Engineer: The target is UDP-4-amino-4,6-dideoxy-N-acetyl-beta-L-altrosamine N-acetyltransferase from Synergistota.

Target sequence: MNRKVIFKDLTEVPALAPLILKWRNSPEVRAQMLRQHLISEEEHARWLETVSKAGASTFVRVAFWGDRPFGVVNLSDVDRAFSCALWGLYIGEPDLRGRGLGKALLAHLLFWGFEELSLYRLYASVLEKNTAAQVLYGKAGFRDEGVWKGHVLTERGRQDLLWVGMTAPEWPRYREKAKNWLL

Starting minibinder: MEEAIEKIVELHELFQENPEKQDIYEEELEEQIKKLLKDDADQEALRNFFEYYVKRGMSPEEFKKALKEFLE

A model of the two together, with the target as the first chain:
């Protein structure tokens, strides 16, 4: 039996909010984030309110492999006037990393932003030492757009912040590959 | 496949050391990319990946590791 990756808005699965906090506070997820502090329950609750409000500019979807939630994709700073969004993703379940599921997450983000929301531009940042994410983004067709030197302070010192983007005219070139990643 | 990977790693170093001679090496880069990948979108993605890491000044060892991961 082929196991599919499916996505649900966090607002449809509010019972998963504690799991998301657990994922965000895990060492492996924190190490890849811009801000790496431990998130309190109060901070998390405020964030949940922000993403649940009408008119929110941040949207969060939980990824499932079969019945098992395993990761998150998000569009943030969604700007209707400029038709663009910042995006992010992570795999929260440690045993599911390194199995190609990151491709499914990124493919979903591309279809979500370019086709479901008809955005013109998707962009993201990545830590300079996160080579796995840089490679994944490059395989998807994202182009580099710049470097903010020493921008991020981590527990292991300063890292450059690398920026990538893709525009709607570029998307059709990579669409078929992304479609195949969803299977 | 391994031969083309090794050649692209060599080209990465040559591009970094000789930025004024990039057009001399560009034809061979395209030849090696086409040996590894058949789809035009994949070839473009690999070309952008190569150019990015030349610009970043990645070591040959680091670049080879990233290139192999890209091709997986």
């Amino acid at each position: 039996m082929n196991r599919k990756v499916i996505f649900k808005d966090l607002t449809e699965v509010p019972a998963l909010a504690p799991l998301i906090l657990k994922w965000r506070n895990s060492p492996e997820v924190r190490a890849q984030m811009l801000r790496q502090h431990l998130i309190s329950e109060e901070e998390h609750a405020r964030w949940l309110e922000t993403v649940s409000k009408a008119g929110a500019s941040t949207f969060v979807r939980v990824a499932f492999w079969g019945d098992r939630p395993f990761g998150v994709v998000n569009l943030s700073d969604v700007d209707r006037a400029f038709s663009c969004a910042l995006w992010g993703l992570y795999i929260g379940e440690p045993d599911l990393r390194g199995r190609g599921l990151g491709k499914a997450l990124l493919a979903h983000l591309l279809f979500w932003g370019f086709e479901e929301l008809s955005l013109y531009r998707l962009y993201a940042s990545v830590l300079e030492k996160n080579t796995a994410a840089q490679v994944l983004y490059g395989k998807a067709g994202f182009r580099d757009e710049g470097v903010w030197k020493g921008h991020v302070l981590t527990e292991r010192g300063r890292q450059d912040l690398l920026w990538v983007g893709m525009t709607a005219p570029e998307w059709p070139r990579y669409r078929e590959k992304a479609k195949n990643w969803l299977l | 496949m391994e031969e083309a990977i090794e050649k692209i790693v060599e080209l990465h170093e040559l591009f970094q050391e000789n930025p004024e001679k990039q057009d001399i090496y560009e034809e061979e880069l395209e030849e090696q990319i086409k040996k590894l990948l058949k789809d035009d979108a994949d070839q473009e993605a690999l070309r952008n990946f190569f150019e990015y890491y030349v610009k970043r000044g990645m070591s040959p060892e680091e670049f080879k590791k990233a290139l192999k991961e890209f091709l997986e």

Analyst: All structures and outcomes here are computed predictions, not measurements.

Engineer: What does the binder edit A66P do in the first round?

Analyst: Predicted binding is unchanged. Ala66, in helix 4, only grazes the target's Thr131 and Val135, and proline still grazes Val135, so little seems to be at stake. The starting design remains the running best.

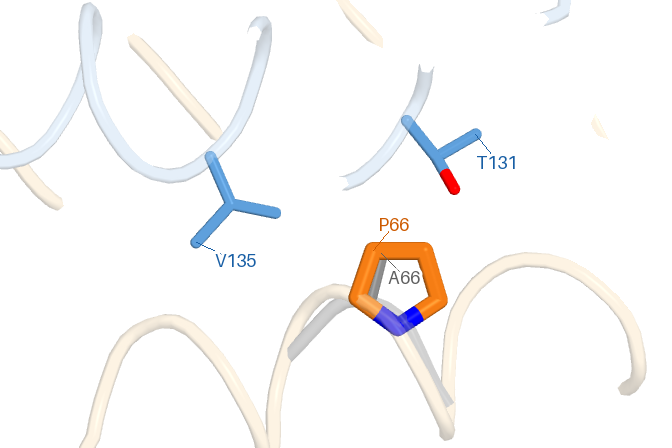
A66P beside target Thr131 and Val135, with the old side chain gray, the new one orange and target residues blue. Only one of the repeated predictions is pictured each time, with dashes for its possible hydrogen bonds; the discussion ignores those that don't recur across predictions.

Engineer: What about N48F, in helix 3?

Analyst: It is predicted to be very harmful. Asn48 hydrogen-bonds to the target's Arg143, and with phenylalanine the binder has no reliable placement. The ring cannot make that bond and may be too bulky.

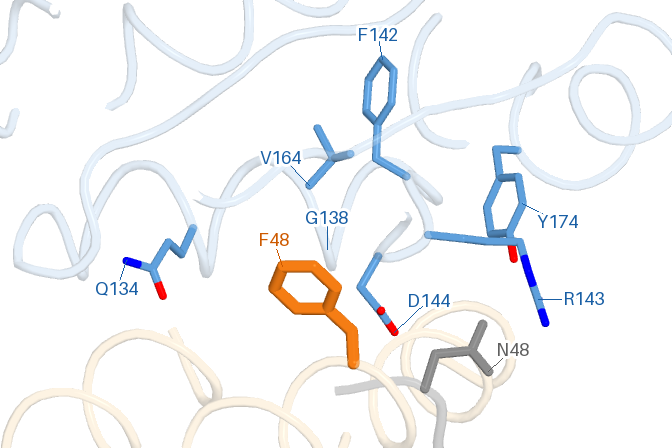
N48F among target residues including Arg143, Asp144 and Tyr174.

Engineer: And E44W, one helical turn earlier?

Analyst: Predicted binding is reduced. Glu44 forms salt bridges with the target's Arg143 and Arg173. Tryptophan lies against target Arg173 and Tyr174, and binder Asn48 gains contacts, but these apparently cannot replace the charge pairing.

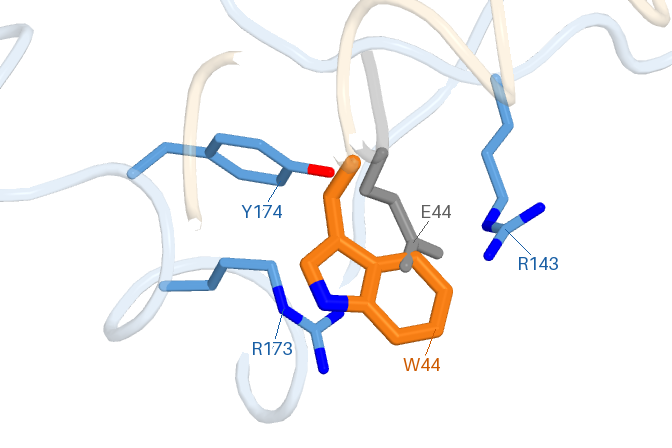
E44W with target Arg143, Arg173 and Tyr174.

Engineer: How does R56G/E72I fare?

Analyst: The calculation disfavors it and finds no dependable pose. Arg56 in helix 3 forms salt bridges with target Glu128 and Asp160, while the terminal Glu72 only skims target Lys103 and Lys139. Glycine may loosen the helix, but this round cannot separate the edits.

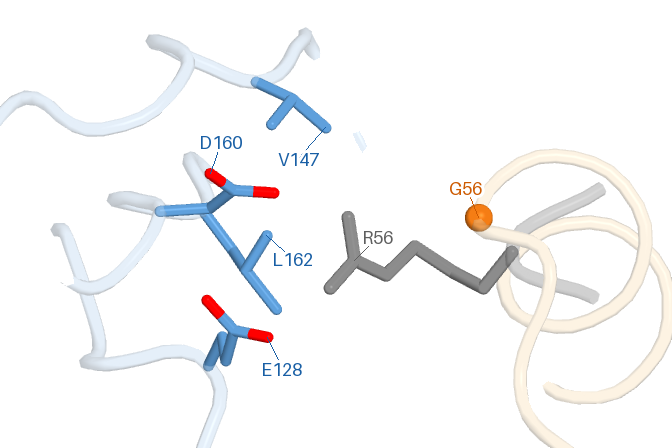
R56G near target Glu128, Val147, Asp160 and Leu162.

Engineer: What happens with A45L?

Analyst: It is predicted to be harmless. Ala45 in helix 3 scarcely reaches the target, whereas leucine rests against target Lys139, Gly141 and Tyr174. The binder's Glu44 and Phe70 lose some packing, perhaps offsetting the gain. The edit is not kept.

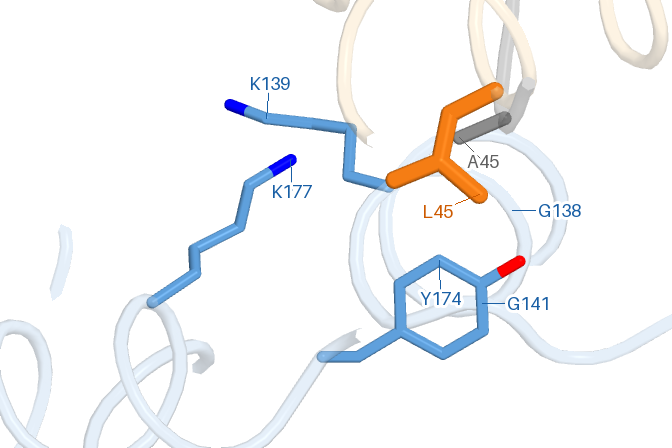
A45L among target residues including Lys139, Gly141 and Tyr174.

Engineer: And R56V?

Analyst: Affinity is expected to stay about the same, and arginine stays. Valine gives up the bridges to target Glu128 and Asp160 and makes no lasting contact, while binder Tyr52 gains packing against target Leu162. Those bridges therefore seem dispensable.

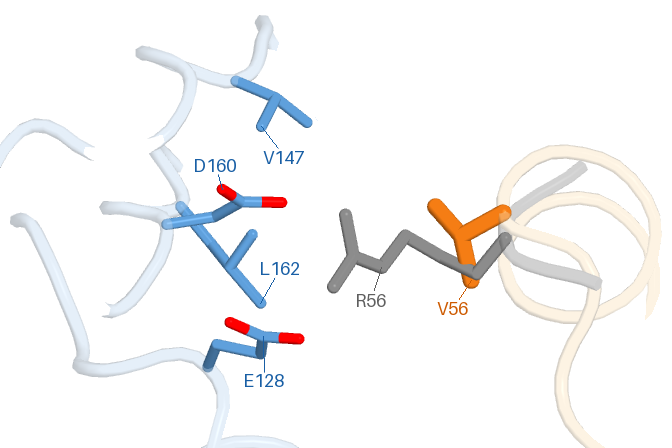
R56V near target Glu128, Val147, Asp160 and Leu162.

Engineer: What does D40E do?

Analyst: The calculation is indifferent, so Asp40 remains. This helix 3 residue has a backbone hydrogen bond to target Arg173. With glutamate that bond disappears, as does binder Glu44's packing on the same arginine, suggesting that neither is essential.

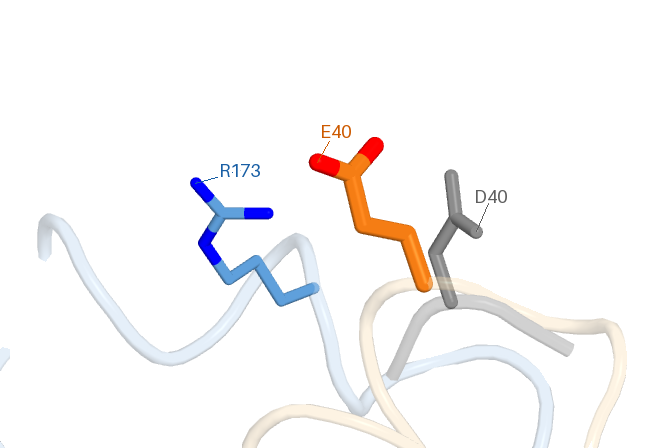
D40E beside target Arg173.

Engineer: How about F70S, in helix 4?

Analyst: The design is far less likely to bind, by the model. Phe70 lies across the target helix at Val135, Gly138 and Lys139, with a backbone hydrogen bond to Lys139. Serine yields no trustworthy pose, probably because it is too small and polar to cover that patch.

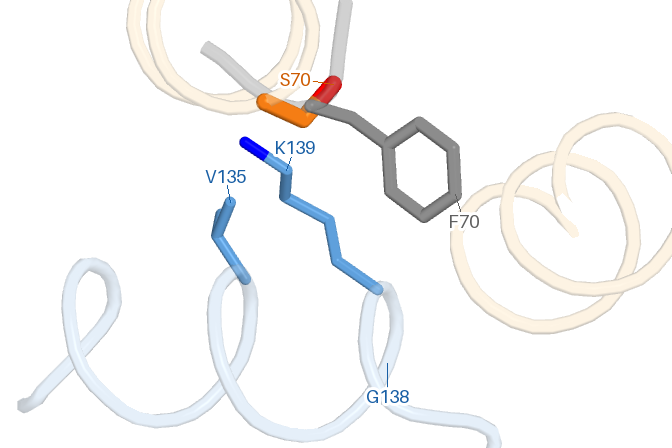
F70S facing target Val135, Gly138 and Lys139.

Engineer: And F70D at the same position?

Analyst: Predicted binding is sharply reduced, again without a settled pose. Aspartate could in principle pair with target Lys139, but a charge appears to be no substitute for the ring's broad nonpolar surface.

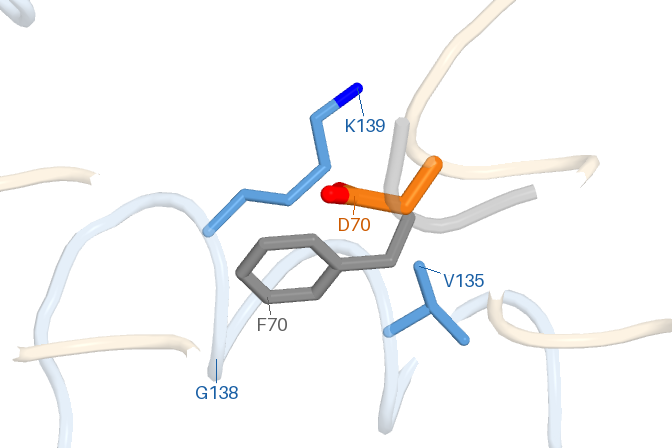
F70D laid onto the earlier design's pose, with target Val135, Gly138 and Lys139.

Engineer: What comes of E72D?

Analyst: It is predicted to be harmless, and it is not carried forward. Both acids only brush target Lys103 and Lys139, so shortening this terminal side chain probably matters little.

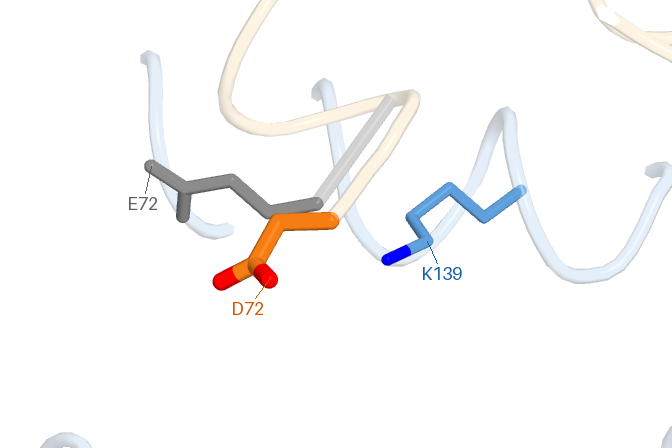
E72D near target Lys139.

Engineer: Back in helix 3, what about A41D?

Analyst: The calculation strongly disfavors it. Ala41 nestles against target Arg173 and Tyr174, and the aspartate variant cannot be placed with confidence. Despite the nearby arginine, there may be no room for a larger, polar group.

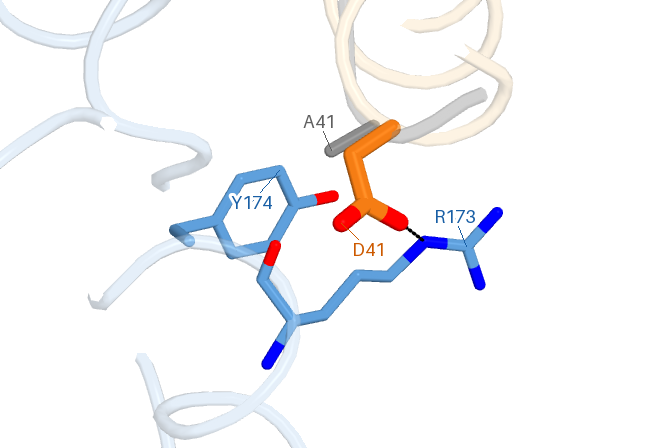
A41D against target Arg173 and Tyr174.

Engineer: And A41Q?

Analyst: It too is expected to reduce affinity greatly, with no reliable pose. Glutamine is neutral, so charge alone cannot explain both results. The spot beside target Tyr174 seems to suit a small, nonpolar side chain.

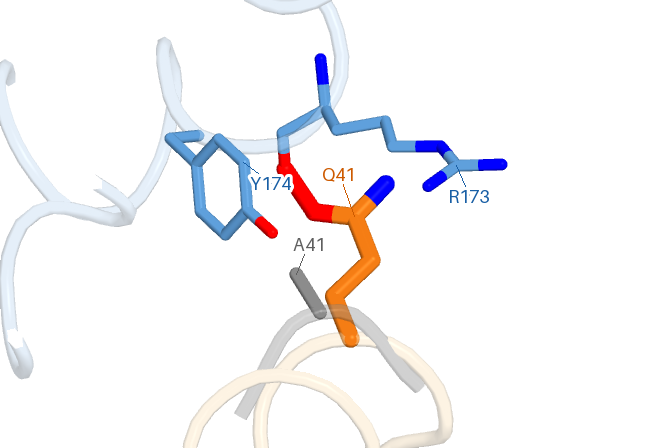
A41Q against target Arg173 and Tyr174.

Engineer: How does F70W fare?

Analyst: It is predicted to be helpful, and it joins the running best. Like phenylalanine, tryptophan covers target Val135, Gly138 and Lys139, and the backbone hydrogen bond persists. No new contact explains the gain, though the larger ring may better fill the space over Gly138, which has no side chain.

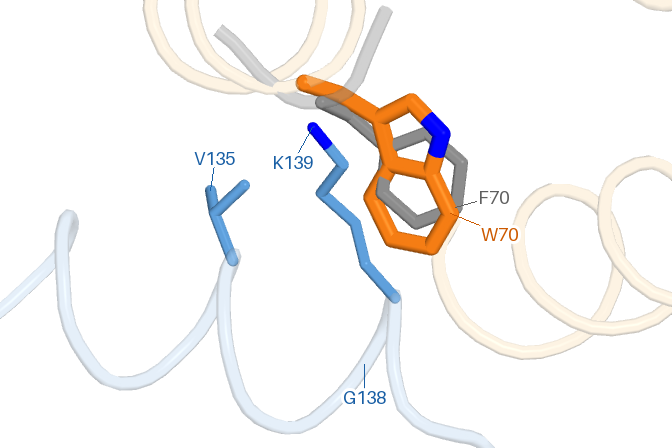
F70W facing target Val135, Gly138 and Lys139.

Engineer: With Trp70 in place, what does F49S do?

Analyst: That design is less likely to bind, by the model. Phe49 in helix 3 presses on target Val135, whereas serine merely grazes target Gly138. Binder Tyr53 also loses its hydrogen bond to target Gln134, although binder Arg56 gains one. Lost nonpolar packing is a plausible cause.

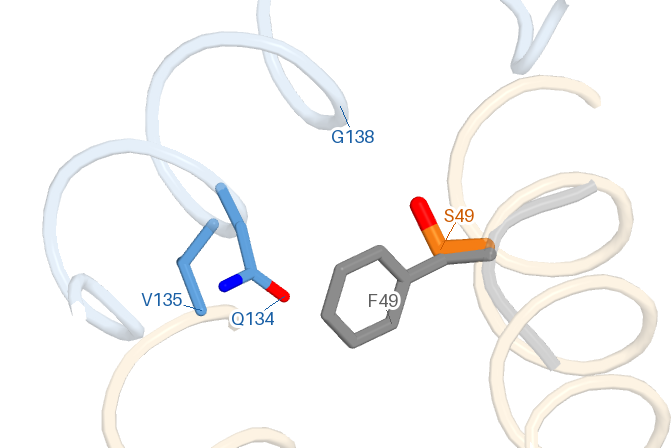
F49S with target Gln134, Val135 and Gly138.

Engineer: What about Y52D, also in helix 3?

Analyst: Predicted binding is greatly improved, and the running best now carries Y52D/F70W. Tyrosine simply rests on target Asp144. Aspartate keeps that contact, hydrogen-bonds to Asp144's backbone and forms a salt bridge with target Arg143, against which binder Asn48 now packs. These gains apparently outweigh the like charge of Asp144 and some contacts lost elsewhere.

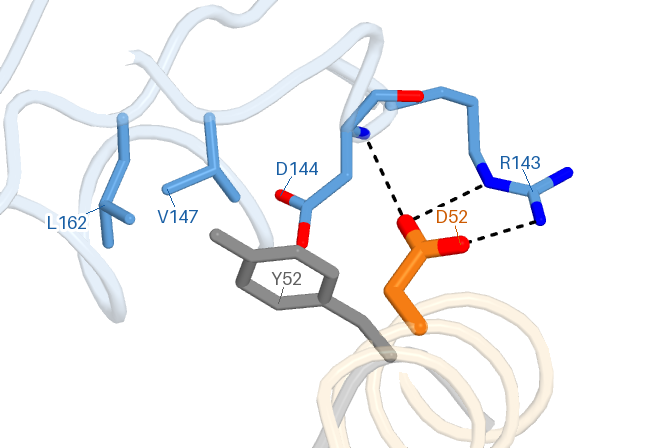
Y52D with target Arg143, Asp144, Val147 and Leu162.

Engineer: And D52E on that design?

Analyst: It is predicted to be harmful, so aspartate stays. Glutamate retains the bridge to target Arg143 and the bond to target Asp144's backbone, but binder Asn48 loses its hydrogen bond to Arg143 while binder Ala41 and Glu44 regain contacts. The extra length may shift the fit, though the contacts give no clear explanation.

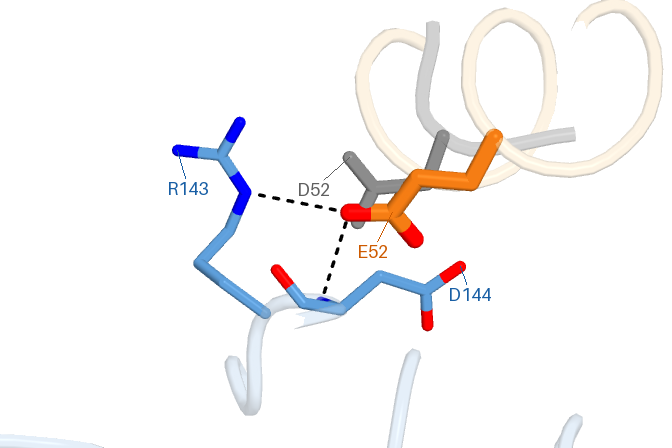
D52E beside target Arg143 and Asp144.

Engineer: What happens with Y53K/E72N?

Analyst: The pair is expected to enhance affinity, and both edits are kept. Lys53 in helix 3 preserves tyrosine's hydrogen bond to target Gln134 and adds a salt bridge to target Asp144. Position 72 has no persistent contact before or after. The new bridge is a plausible reason, but neither edit is tested alone. Binder Asn48 loses its hydrogen bond to target Arg143 here too, so that loss by itself is unlikely to explain D52E or N48F.

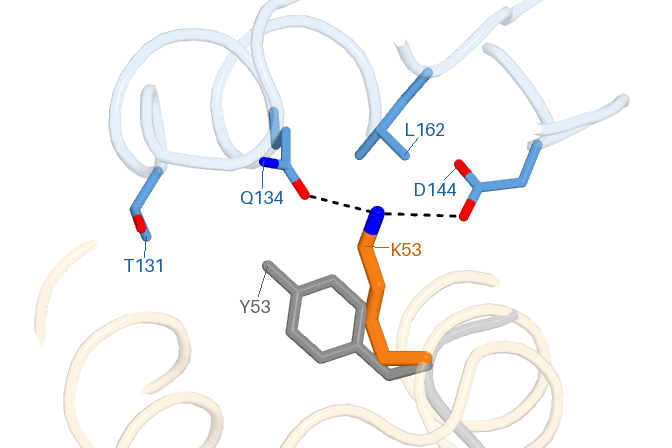
Y53K with target Thr131, Gln134, Asp144 and Leu162.

Engineer: Which design is best overall?

Analyst: The one carrying Y52D/Y53K/F70W/E72N. The calculation strongly favors it over the start and models its interface with confidence.

Final sequence: MEEAIEKIVELHELFQENPEKQDIYEEELEEQIKKLLKDDADQEALRNFFEDKVKRGMSPEEFKKALKEWLN

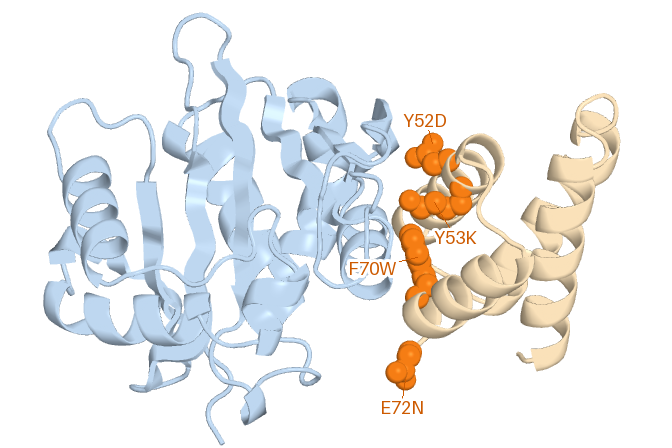
The whole final complex, with the target pale blue, the binder pale orange and the side chains changed by Y52D/Y53K/F70W/E72N as orange spheres.

Engineer: What does this target want from a binder?

Analyst: The predictions favor nonpolar cover for the target helix bearing Val135, Gly138 and Lys139. That means a large aromatic at binder position 70, preferably tryptophan, and phenylalanine at 49, with binder Glu69 packing alongside.

At the target's Arg143 and Asp144, they favor a short acid at binder position 52 that engages both the arginine and the strand's backbone. Lysine at 53 complements Asp144, though its support comes from a paired edit. Toward target Arg173, Tyr174 and Lys177, the favored design keeps a small Ala41 and the acids Glu44 and Asp42, the last untested.

The predictions argue against small polar residues at binder positions 49 and 70, larger polar ones at 41, bulky aromatics at 44 and 48, and a longer acid at 52. Positions 40, 45, 56, 66 and 72 tolerate the single edits tried, without predicted gain.